# A nanobody against a Rho-binding antiterminator

The surface covered in this study belonged to a Rho-binding antiterminator from Bacteroidota. It consisted mostly of β-strands and adjoining loops, with several arginines among aromatic, aliphatic and polar side chains.

Target sequence: MKREPYHPISCDFHSELELLAMRGTACEIVYLDEKDQTRTITDQIADLYTRRKEEFLLLRNGLTIRLDRLVSVNGMALKNYC

Starting nanobody: QVQLQESGGGLVQAGGSLRLSCAASAAIDSDYIMGWYRQAPGKERAAAAAARGDRTIYAADSVKGRFTISRDNAKNTVYLQMNSLKPEDTAVYYCAAEGEEPVVDFYWGQGTQVTVSS

Backbone model:
Amino acid sequence: MKREPYHPISCDFHSELELLAMRGTACEIVYLDEKDQTRTITDQIADLYTRRKEEFLLLRNGLTIRLDRLVSVNGMALKNYC
Amino acid sequence: QVQLQESGGGLVQAGGSLRLSCAASAAIDSDYIMGWYRQAPGKERAAAAAARGDRTIYAADSVKGRFTISRDNAKNTVYLQMNSLKPEDTAVYYCAAEGEEPVVDFYWGQGTQVTVSS
């Protein structure tokens, strides 16, 4: 898969992710995988971090997702902010 | 193709301590996450502690104050100091390291058994 440039997500969406990570509750996360296929997982957000000017979340199970690969979290759709 | 090799597991009495080591076959950038995960019998594998650089970025509530993660980047090694061990800490402990892709599972070691007897 070709690596696309990172497009930052909205501040409002990022703030919602921060609240979810602080609460430590399991979230339903829908994201696009390396083959651009939609995947769904339910897990806790262990951390939100920036690496080389790209923003990521870490799930408790070890999966890391660049934030612009997210489709929705707990039904909150990323596309509604772009 | 990073290979991770854990060591230091074993049997220990409750209240005791163990130090786990994980050596990586190649250098892992300090900006990347390395950590320790564990899988207890009948449960899913879950994060115990994780670090980025020399900073702890995650520790499970059940281990806070008892487990300390540290990292020696010159040796490509991460450590888990486990103090005040409890029987519920019994699990297979896996070393993990972050990969390069935008969406990635970790590189995983083979696991080392830690058994805490009462």
């Amino acid at each position: 898969m070709k690596r696309e440039p990172y497009h930052p997500i909205s501040c409002d969406f990022h703030s919602e992710l921060e609240l979810l990570a602080m609460r430590g509750t399991a979230c339903e996360i829908v994201y696009l995988d390396e083959k651009d296929q939609t995947r769904t997982i339910t897990d806790q957000i262990a951390d939100l971090y920036t690496r080389r000017k790209e923003e990521f979340l870490l799930l408790r199970n070890g999966l890391t997702i660049r934030l612009d690969r997210l489709v929705s979290v707990n039904g909150m759709a990323l596309k509604n902010y772009c | 193709q990073v290979q991770l090799q854990e060591s230091g597991g074993g049997l220990v009495q409750a209240g005791g301590s163990l130090r786990l080591s994980c050596a990586a076959s190649a250098a892992i950038d300090s900006d990347y996450i390395m950590g320790w995960y564990r899988q207890a019998p009948g449960k899913e594998r879950a994060a115990a502690a994780a670090a980025r650089g020399d900073r702890t970025i995650y520790a499970a509530d059940s281990v806070k104050g008892r487990f300390t993660i540290s990292r020696d980047n010159a040796k490509n090694t991460v450590y888990l100091q486990m103090n005040s061990l409890k029987p519920e800490d019994t699990a297979v402990y896996y070393c993990a390291a972050e990969g390069e892709e935008p969406v990635v599972d970790f590189y995983w070691g083979q696991g080392t058994q830690v058994t805490v007897s009462s």

All structures and binding outcomes described here came from prediction, and none was measured. Nanobody residues are numbered sequentially along the chain, and CDR1 to CDR3 are its binding loops. Each trial was made on, and compared with, the best sequence so far, called the working design. The starting nanobody had no reliably placed binding mode.

## 1. Glu98 to Thr

Predicted affinity after replacing Glu98 with Thr in CDR3 was essentially unchanged. The threonine only grazed the target's Tyr49 and Thr64, and the starting sequence remained the working design.

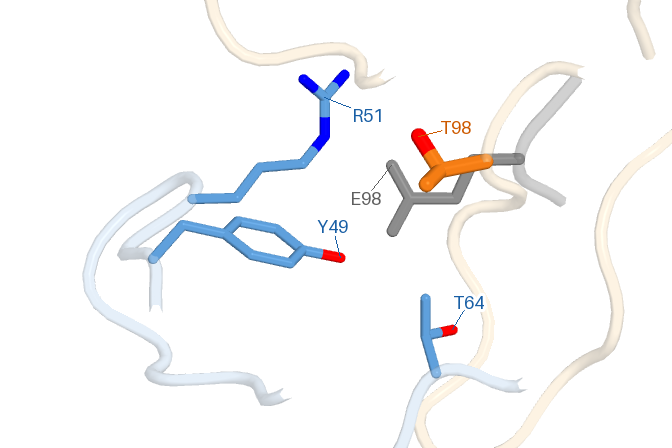
Glu98 to Thr near the target's Tyr49, Arg51 and Thr64, with the old side chain gray, the new one orange and target residues blue. Dashes in these pictures mark polar contacts in a single prediction; the text follows the consensus of the predictions, so the two can differ.

## 2. Arg52 to His and Glu100 to Gln

Replacing Arg52 with His in CDR2 and Glu100 with Gln in CDR3 compromised predicted affinity. Neither parent nor variant settled convincingly on the target, so no contacts could explain the loss. Both replacements were dropped.

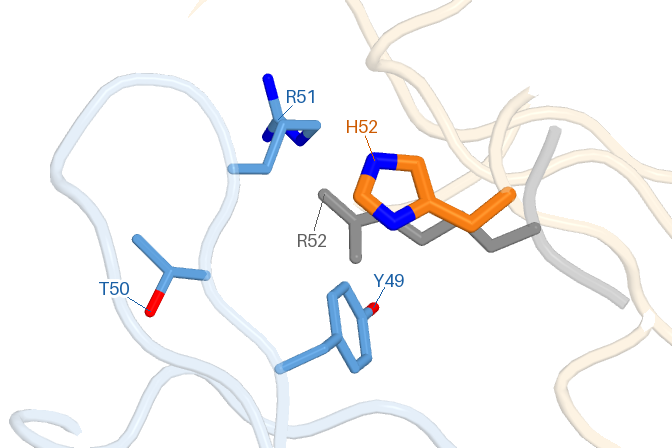
Binder Arg52 to His near the target's Tyr49, Thr50 and Arg51.

## 3. Val104 to Ser

With Val104 changed to Ser in CDR3, the modelled interaction was greatly reinforced. A defined binding mode emerged, in which Ser104 paired backbone to backbone with the target's Thr64 and made further hydrogen bonds to it, including one through the serine hydroxyl. Valine has no such group, and the small polar side chain probably helped seat the loop along the target strand. This became the working design.

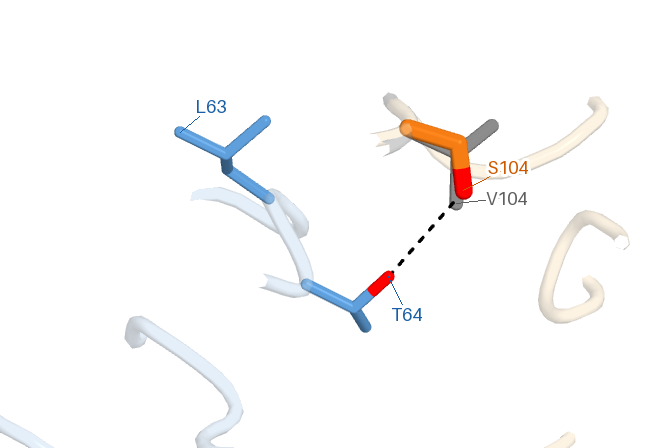
Val104 to Ser beside the target's Leu63 and Thr64.

## 4. Pro102 to Ser

Modelling Pro102 to Ser in CDR3 suggested much poorer binding. Proline had rested against the target's Arg3, Glu34 and Arg66 and shared a backbone hydrogen bond with Arg66. With serine the nanobody had no dependable position, perhaps because the ring had held the loop in shape. Proline was retained.

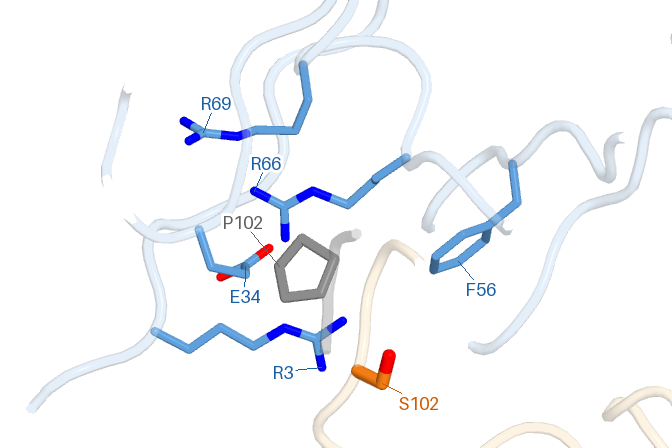
Pro102 to Ser, overlaid on the earlier pose near the target's Arg3, Glu34 and Arg66.

## 5. Pro102 to Glu

Predicted affinity after replacing Pro102 with Glu was sharply reduced. Glutamate kept the backbone bond to the target's Arg66, added a salt bridge to it and bonded to the backbone of target Glu4. However, binder residues 101 to 103 all lost contact with target Glu34. Complementary charge apparently could not substitute for proline's shape, and the replacement was discarded.

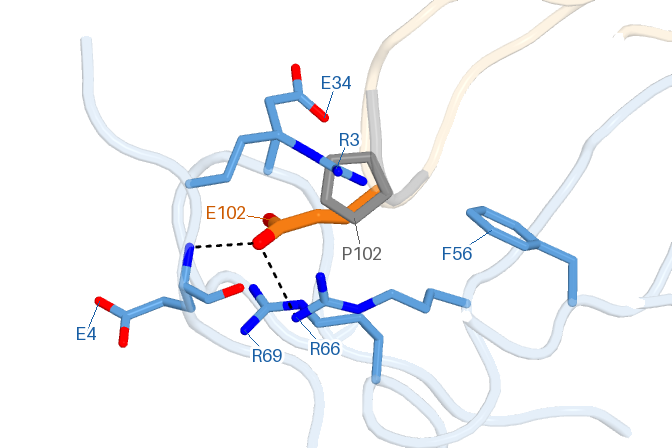
Pro102 to Glu among the target's Arg3, Glu4, Glu34, Arg66 and Arg69.

## 6. Arg52 to Lys and Gly99 to Tyr

Replacing Arg52 with Lys in CDR2 and Gly99 with Tyr in CDR3 severely compromised predicted affinity. The arginine had lain against the target's Tyr49, and the glycine had brushed target Arg51. The variant could not be placed reliably and was dropped. Tyrosine may have crowded the loop, but either change could have contributed.

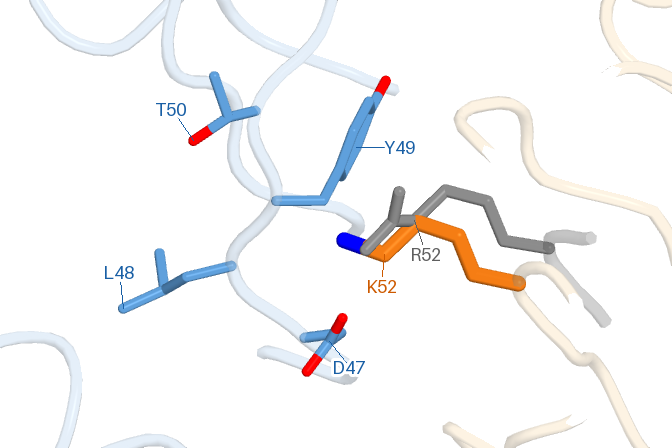
Binder Arg52 to Lys near the target's Asp47, Tyr49 and Thr50.

## 7. Ile33 to Leu and Pro102 to Lys

With Ile33 changed to Leu in CDR1 and Pro102 to Lys in CDR3, the modelled interaction was badly undermined. Isoleucine had packed against the target's Tyr49 and Leu58, but no clear binding mode survived, and neither change was kept. The result matched the other losses of Pro102, although the leucine's share was unknown.

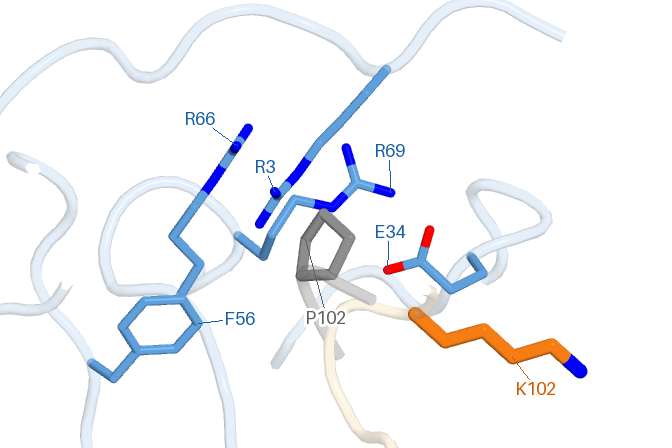
Pro102 to Lys, overlaid on the earlier pose near the target's Arg3, Glu34 and Arg66.

## 8. Ile33 to Leu and Asp105 to Leu

Modelling Ile33 to Leu with Asp105 to Leu in CDR3 suggested poorer binding. Leu105 packed against the target's Leu63, which aspartate had only skimmed, but Leu33 made no lasting contact. The binder also lost packing on target Glu34 and a hydrogen bond from its Tyr37 to the backbone of target Arg60. Leucine's different branching may have fitted position 33 poorly, though neither change was isolated. Both were dropped.

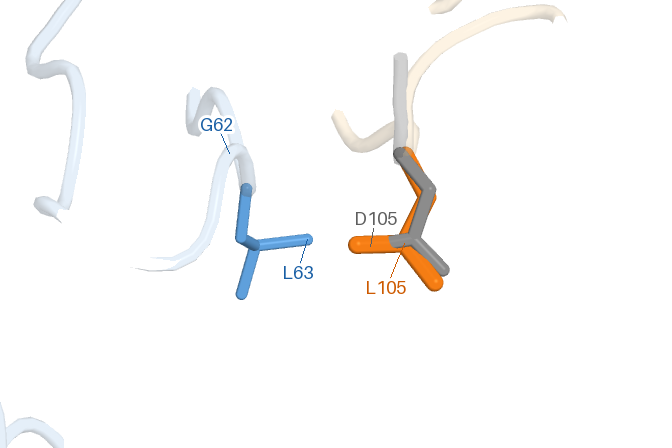
Asp105 to Leu beside the target's Gly62 and Leu63.

## 9. Ser104 to Arg

Predicted affinity after replacing Ser104 with Arg in CDR3 was greatly reduced. The defined binding mode vanished, and with it the hydrogen bonds to the target's Thr64. A long, charged side chain probably could not fit where the two backbones approached, so serine stayed.

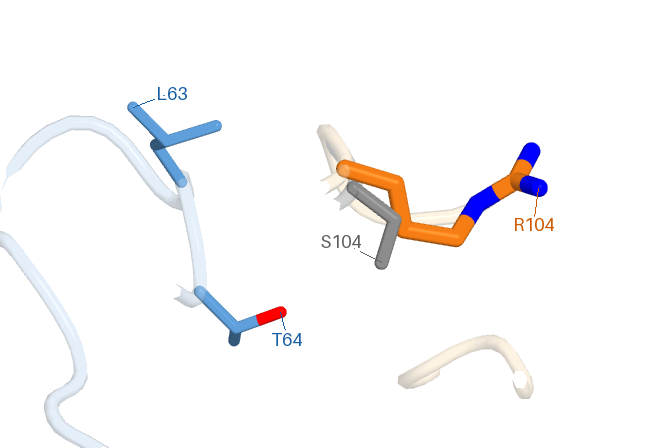
Ser104 to Arg near the target's Leu63 and Thr64.

## 10. Arg52 to Lys

Replacing the binder's Arg52 with Lys alone weakened predicted affinity. Lysine bonded to the backbone of target Thr50 but gave up the packing on Tyr49, and binder Ile33 lost touch with target Leu58. Arginine's flat end group may have suited the aromatic ring better, and it was retained. The milder loss implied that Gly99 to Tyr had added to the damage in trial 6.

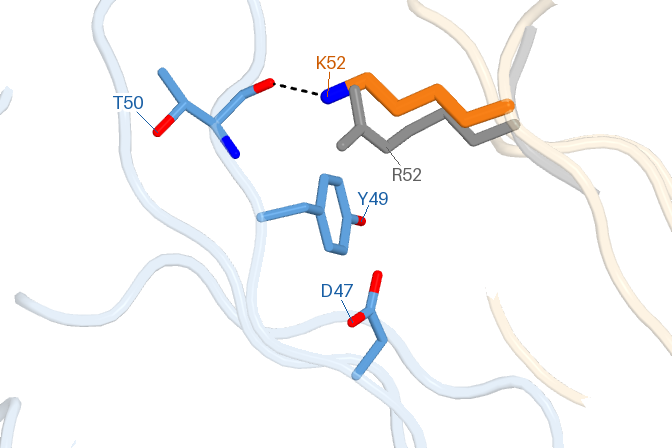
Binder Arg52 to Lys beside the target's Asp47, Tyr49 and Thr50.

## 11. Asp29 to Glu and Asp105 to Glu

With Asp29 changed to Glu in CDR1 and Asp105 to Glu in CDR3, the modelled interaction was reinforced. The salt bridge to the target's Arg52 passed from binder position 29 to Asp31, while Glu105, like aspartate, hardly reached target Gly62 and Leu63. Binder Tyr32 lost a hydrogen bond to target Arg52, and Ile33 its packing on target Leu58. These contacts did not clearly explain the gain or assign it to either change. Both entered the working design.

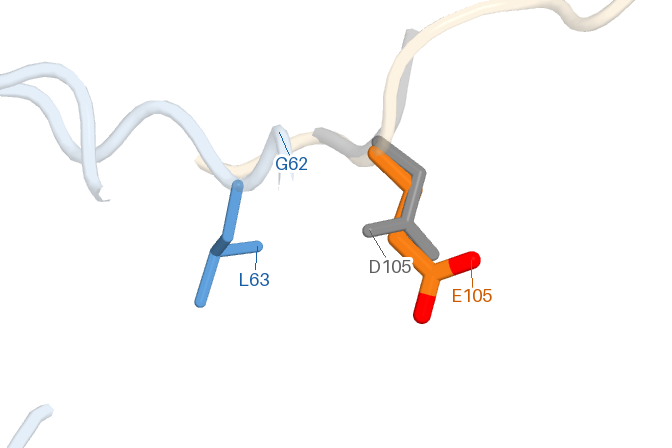
Asp105 to Glu beside the target's Gly62 and Leu63.

## 12. Tyr32 to Lys

Modelling Tyr32 to Lys in CDR1 suggested far poorer binding. Lysine lay against the target's Arg51, as tyrosine had, but brought like charges together. Binder Glu29 and Asp31 gained salt bridges to that arginine, while CDR3 lost contacts with target Arg3 and Glu34. Repulsion and the missing ring probably both mattered, and tyrosine was kept.

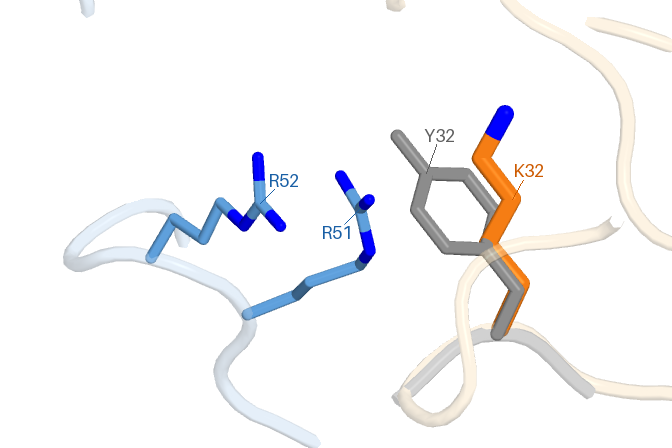
Tyr32 to Lys near the target's Arg51 and Arg52.

## 13. Tyr32 to His

Predicted affinity after replacing Tyr32 with His was also sharply reduced. Histidine packed against the target's Arg51 and even hydrogen-bonded to it, so the contacts offered no obvious explanation. Tyrosine's larger, electron-rich ring may have been the better partner for arginine, and it stayed.

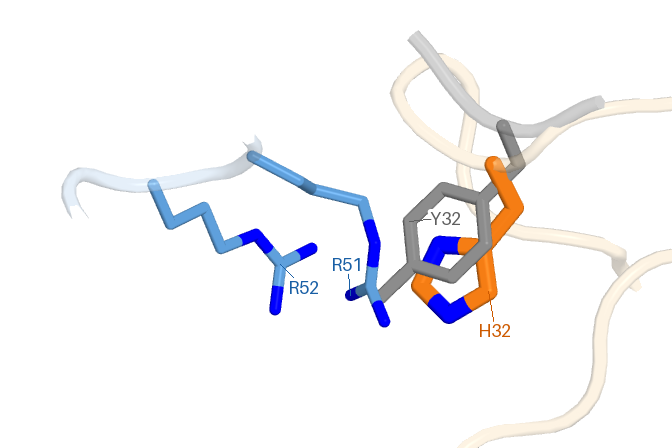
Tyr32 to His near the target's Arg51 and Arg52.

## 14. Phe106 to Pro

Replacing Phe106 with Pro in CDR3 boosted predicted affinity. Proline still touched the target's Gly62 but surrendered a backbone hydrogen bond to it and packing on Leu58. Elsewhere, binder Arg52 lost a salt bridge to target Asp47, Tyr32 gained a hydrogen bond to target Arg51, and framework Ala47 gained packing and a backbone bond with target Arg60. The compact, rigid residue may have let the nanobody settle more favorably. This became the working design.

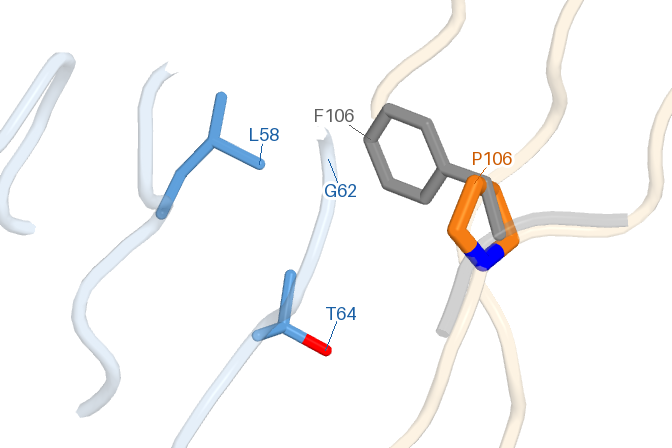
Phe106 to Pro near the target's Leu58, Gly62 and Thr64.

## 15. Ile33 to Val

With Ile33 changed to Val in CDR1, the modelled interaction was undermined. In this working design isoleucine reached both the target's Tyr49 and Leu58, whereas valine, one carbon shorter, reached only Tyr49. New packing on target Arg60 and Leu63 apparently did not compensate, and isoleucine was retained.

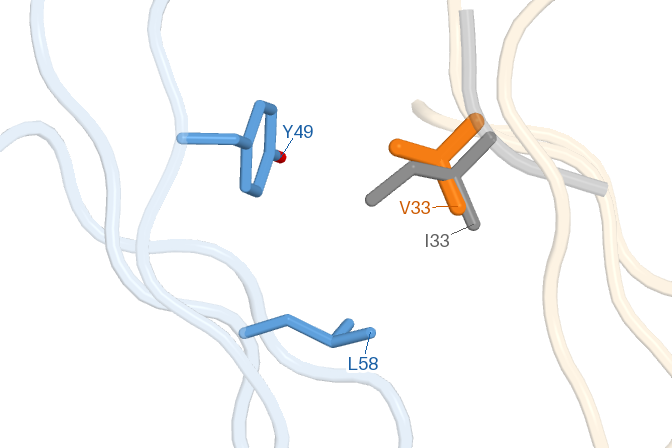
Ile33 to Val beside the target's Tyr49 and Leu58.

## 16. Glu100 to Asp

Modelling Glu100 to Asp in CDR3 suggested about the same binding. Both residues bonded through their backbone to the target's Arg3. Aspartate added a salt bridge to target Arg51, perhaps of little value because binder Glu98 already supplied one. The working design stood.

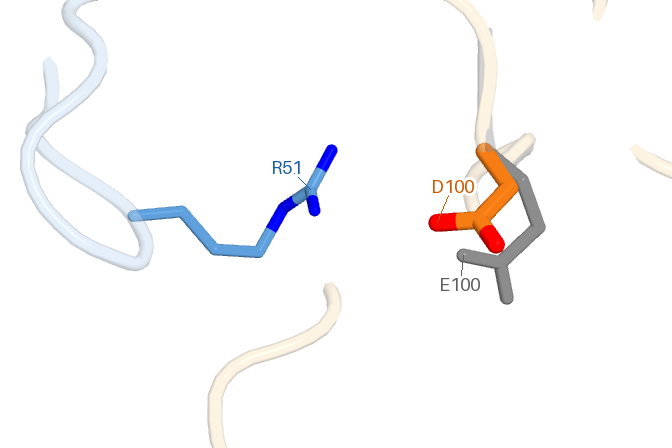
Glu100 to Asp near the target's Arg51.

## 17. Glu98 to Arg

Predicted affinity after replacing Glu98 with Arg in CDR3 was reduced. Glutamate had packed against the target's Tyr49 and Arg51, hydrogen-bonding to the first and forming a salt bridge with the second. Arginine kept the hydrogen bond but set a positive charge beside Arg51, which drew salt bridges from binder Glu29 and Asp31 and lost its bond to Tyr32. Charge reversal was the likely cost, and glutamate stayed.

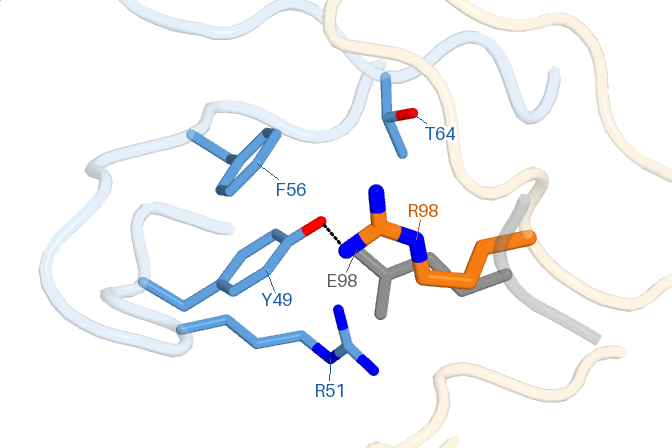
Glu98 to Arg near the target's Tyr49, Arg51, Phe56 and Thr64.

## 18. Ile33 to Val and Arg52 to Gln

Replacing Ile33 with Val in CDR1 and Arg52 with Gln in CDR2 left predicted affinity about the same. Valine again fell short of the target's Leu58, while glutamine reproduced arginine's packing on target Tyr49 and its bond to the Thr50 backbone. Since valine alone had been detrimental, glutamine may have offset it, though the contacts did not show how. Neither was adopted.

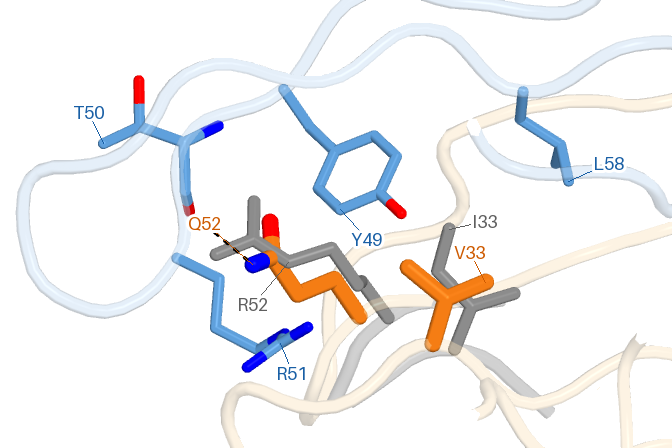
Binder Arg52 to Gln and Ile33 to Val near the target's Tyr49, Thr50, Arg51 and Leu58.

## 19. Ser104 to Lys

With Ser104 changed to Lys in CDR3, the modelled interaction was severely undermined. Lysine kept the backbone pairing with the target's Thr64 but lost serine's other hydrogen bonds, and the binder's bonds to target Thr50, Arg51 and Arg60 also gave way. Backbone pairing alone was apparently insufficient, and serine was retained.

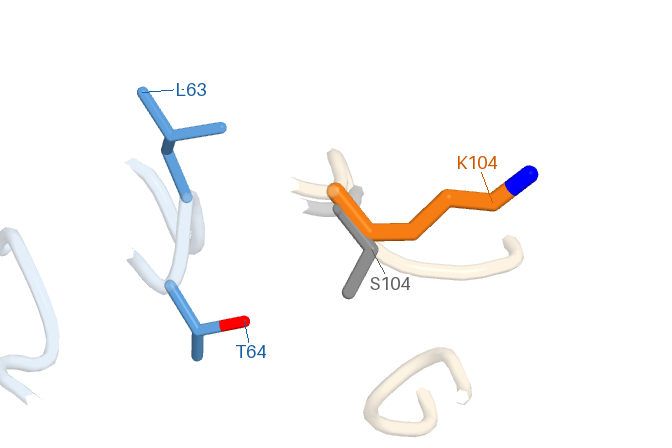
Ser104 to Lys beside the target's Leu63 and Thr64.

## What the target asked of a binder

The best design was that of trial 14, carrying Asp29 to Glu, Val104 to Ser, Asp105 to Glu and Phe106 to Pro. It had a confidently modelled interface and was predicted to bind far better than the starting nanobody.

Final sequence: QVQLQESGGGLVQAGGSLRLSCAASAAIESDYIMGWYRQAPGKERAAAAAARGDRTIYAADSVKGRFTISRDNAKNTVYLQMNSLKPEDTAVYYCAAEGEEPVSEPYWGQGTQVTVSS

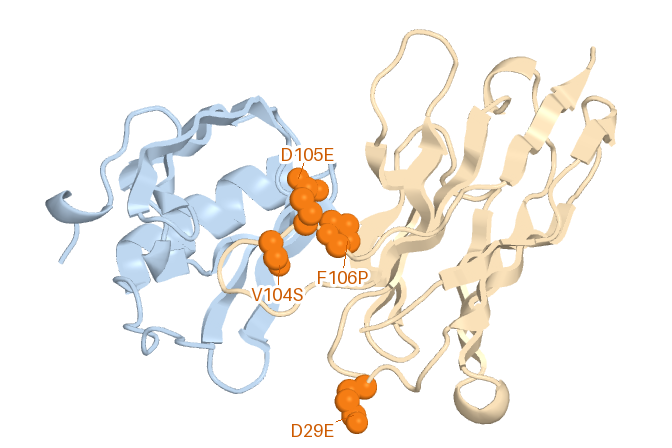
The final complex, with the target pale blue, the binder pale orange and side chains that differ from the start shown as orange spheres.

The predictions favored a CDR3 laid along the target strand around Thr64. Binder position 104 called for a small hydroxyl side chain, with serine far ahead of valine, arginine or lysine. Proline was preferred at 102, against target Arg3 and Arg66, and over phenylalanine at 106, beside target Gly62.

Around the target's Tyr49, Arg51 and Arg52, the predictions favored tyrosine at binder position 32, isoleucine at 33 and glutamate at 98, with Asp31 supplying a further salt bridge. Binder position 52 accepted arginine or, at least alongside Val33, glutamine, both of which have flat polar ends. Position 100 accepted either acidic residue.

The predictions disfavored positive charge beside target Arg51, histidine at binder position 32, lysine at 52, long basic side chains at 104 and removal of Pro102. An added salt bridge or hydrogen bond did not in itself improve predicted binding, and shape and backbone fit appeared to matter more.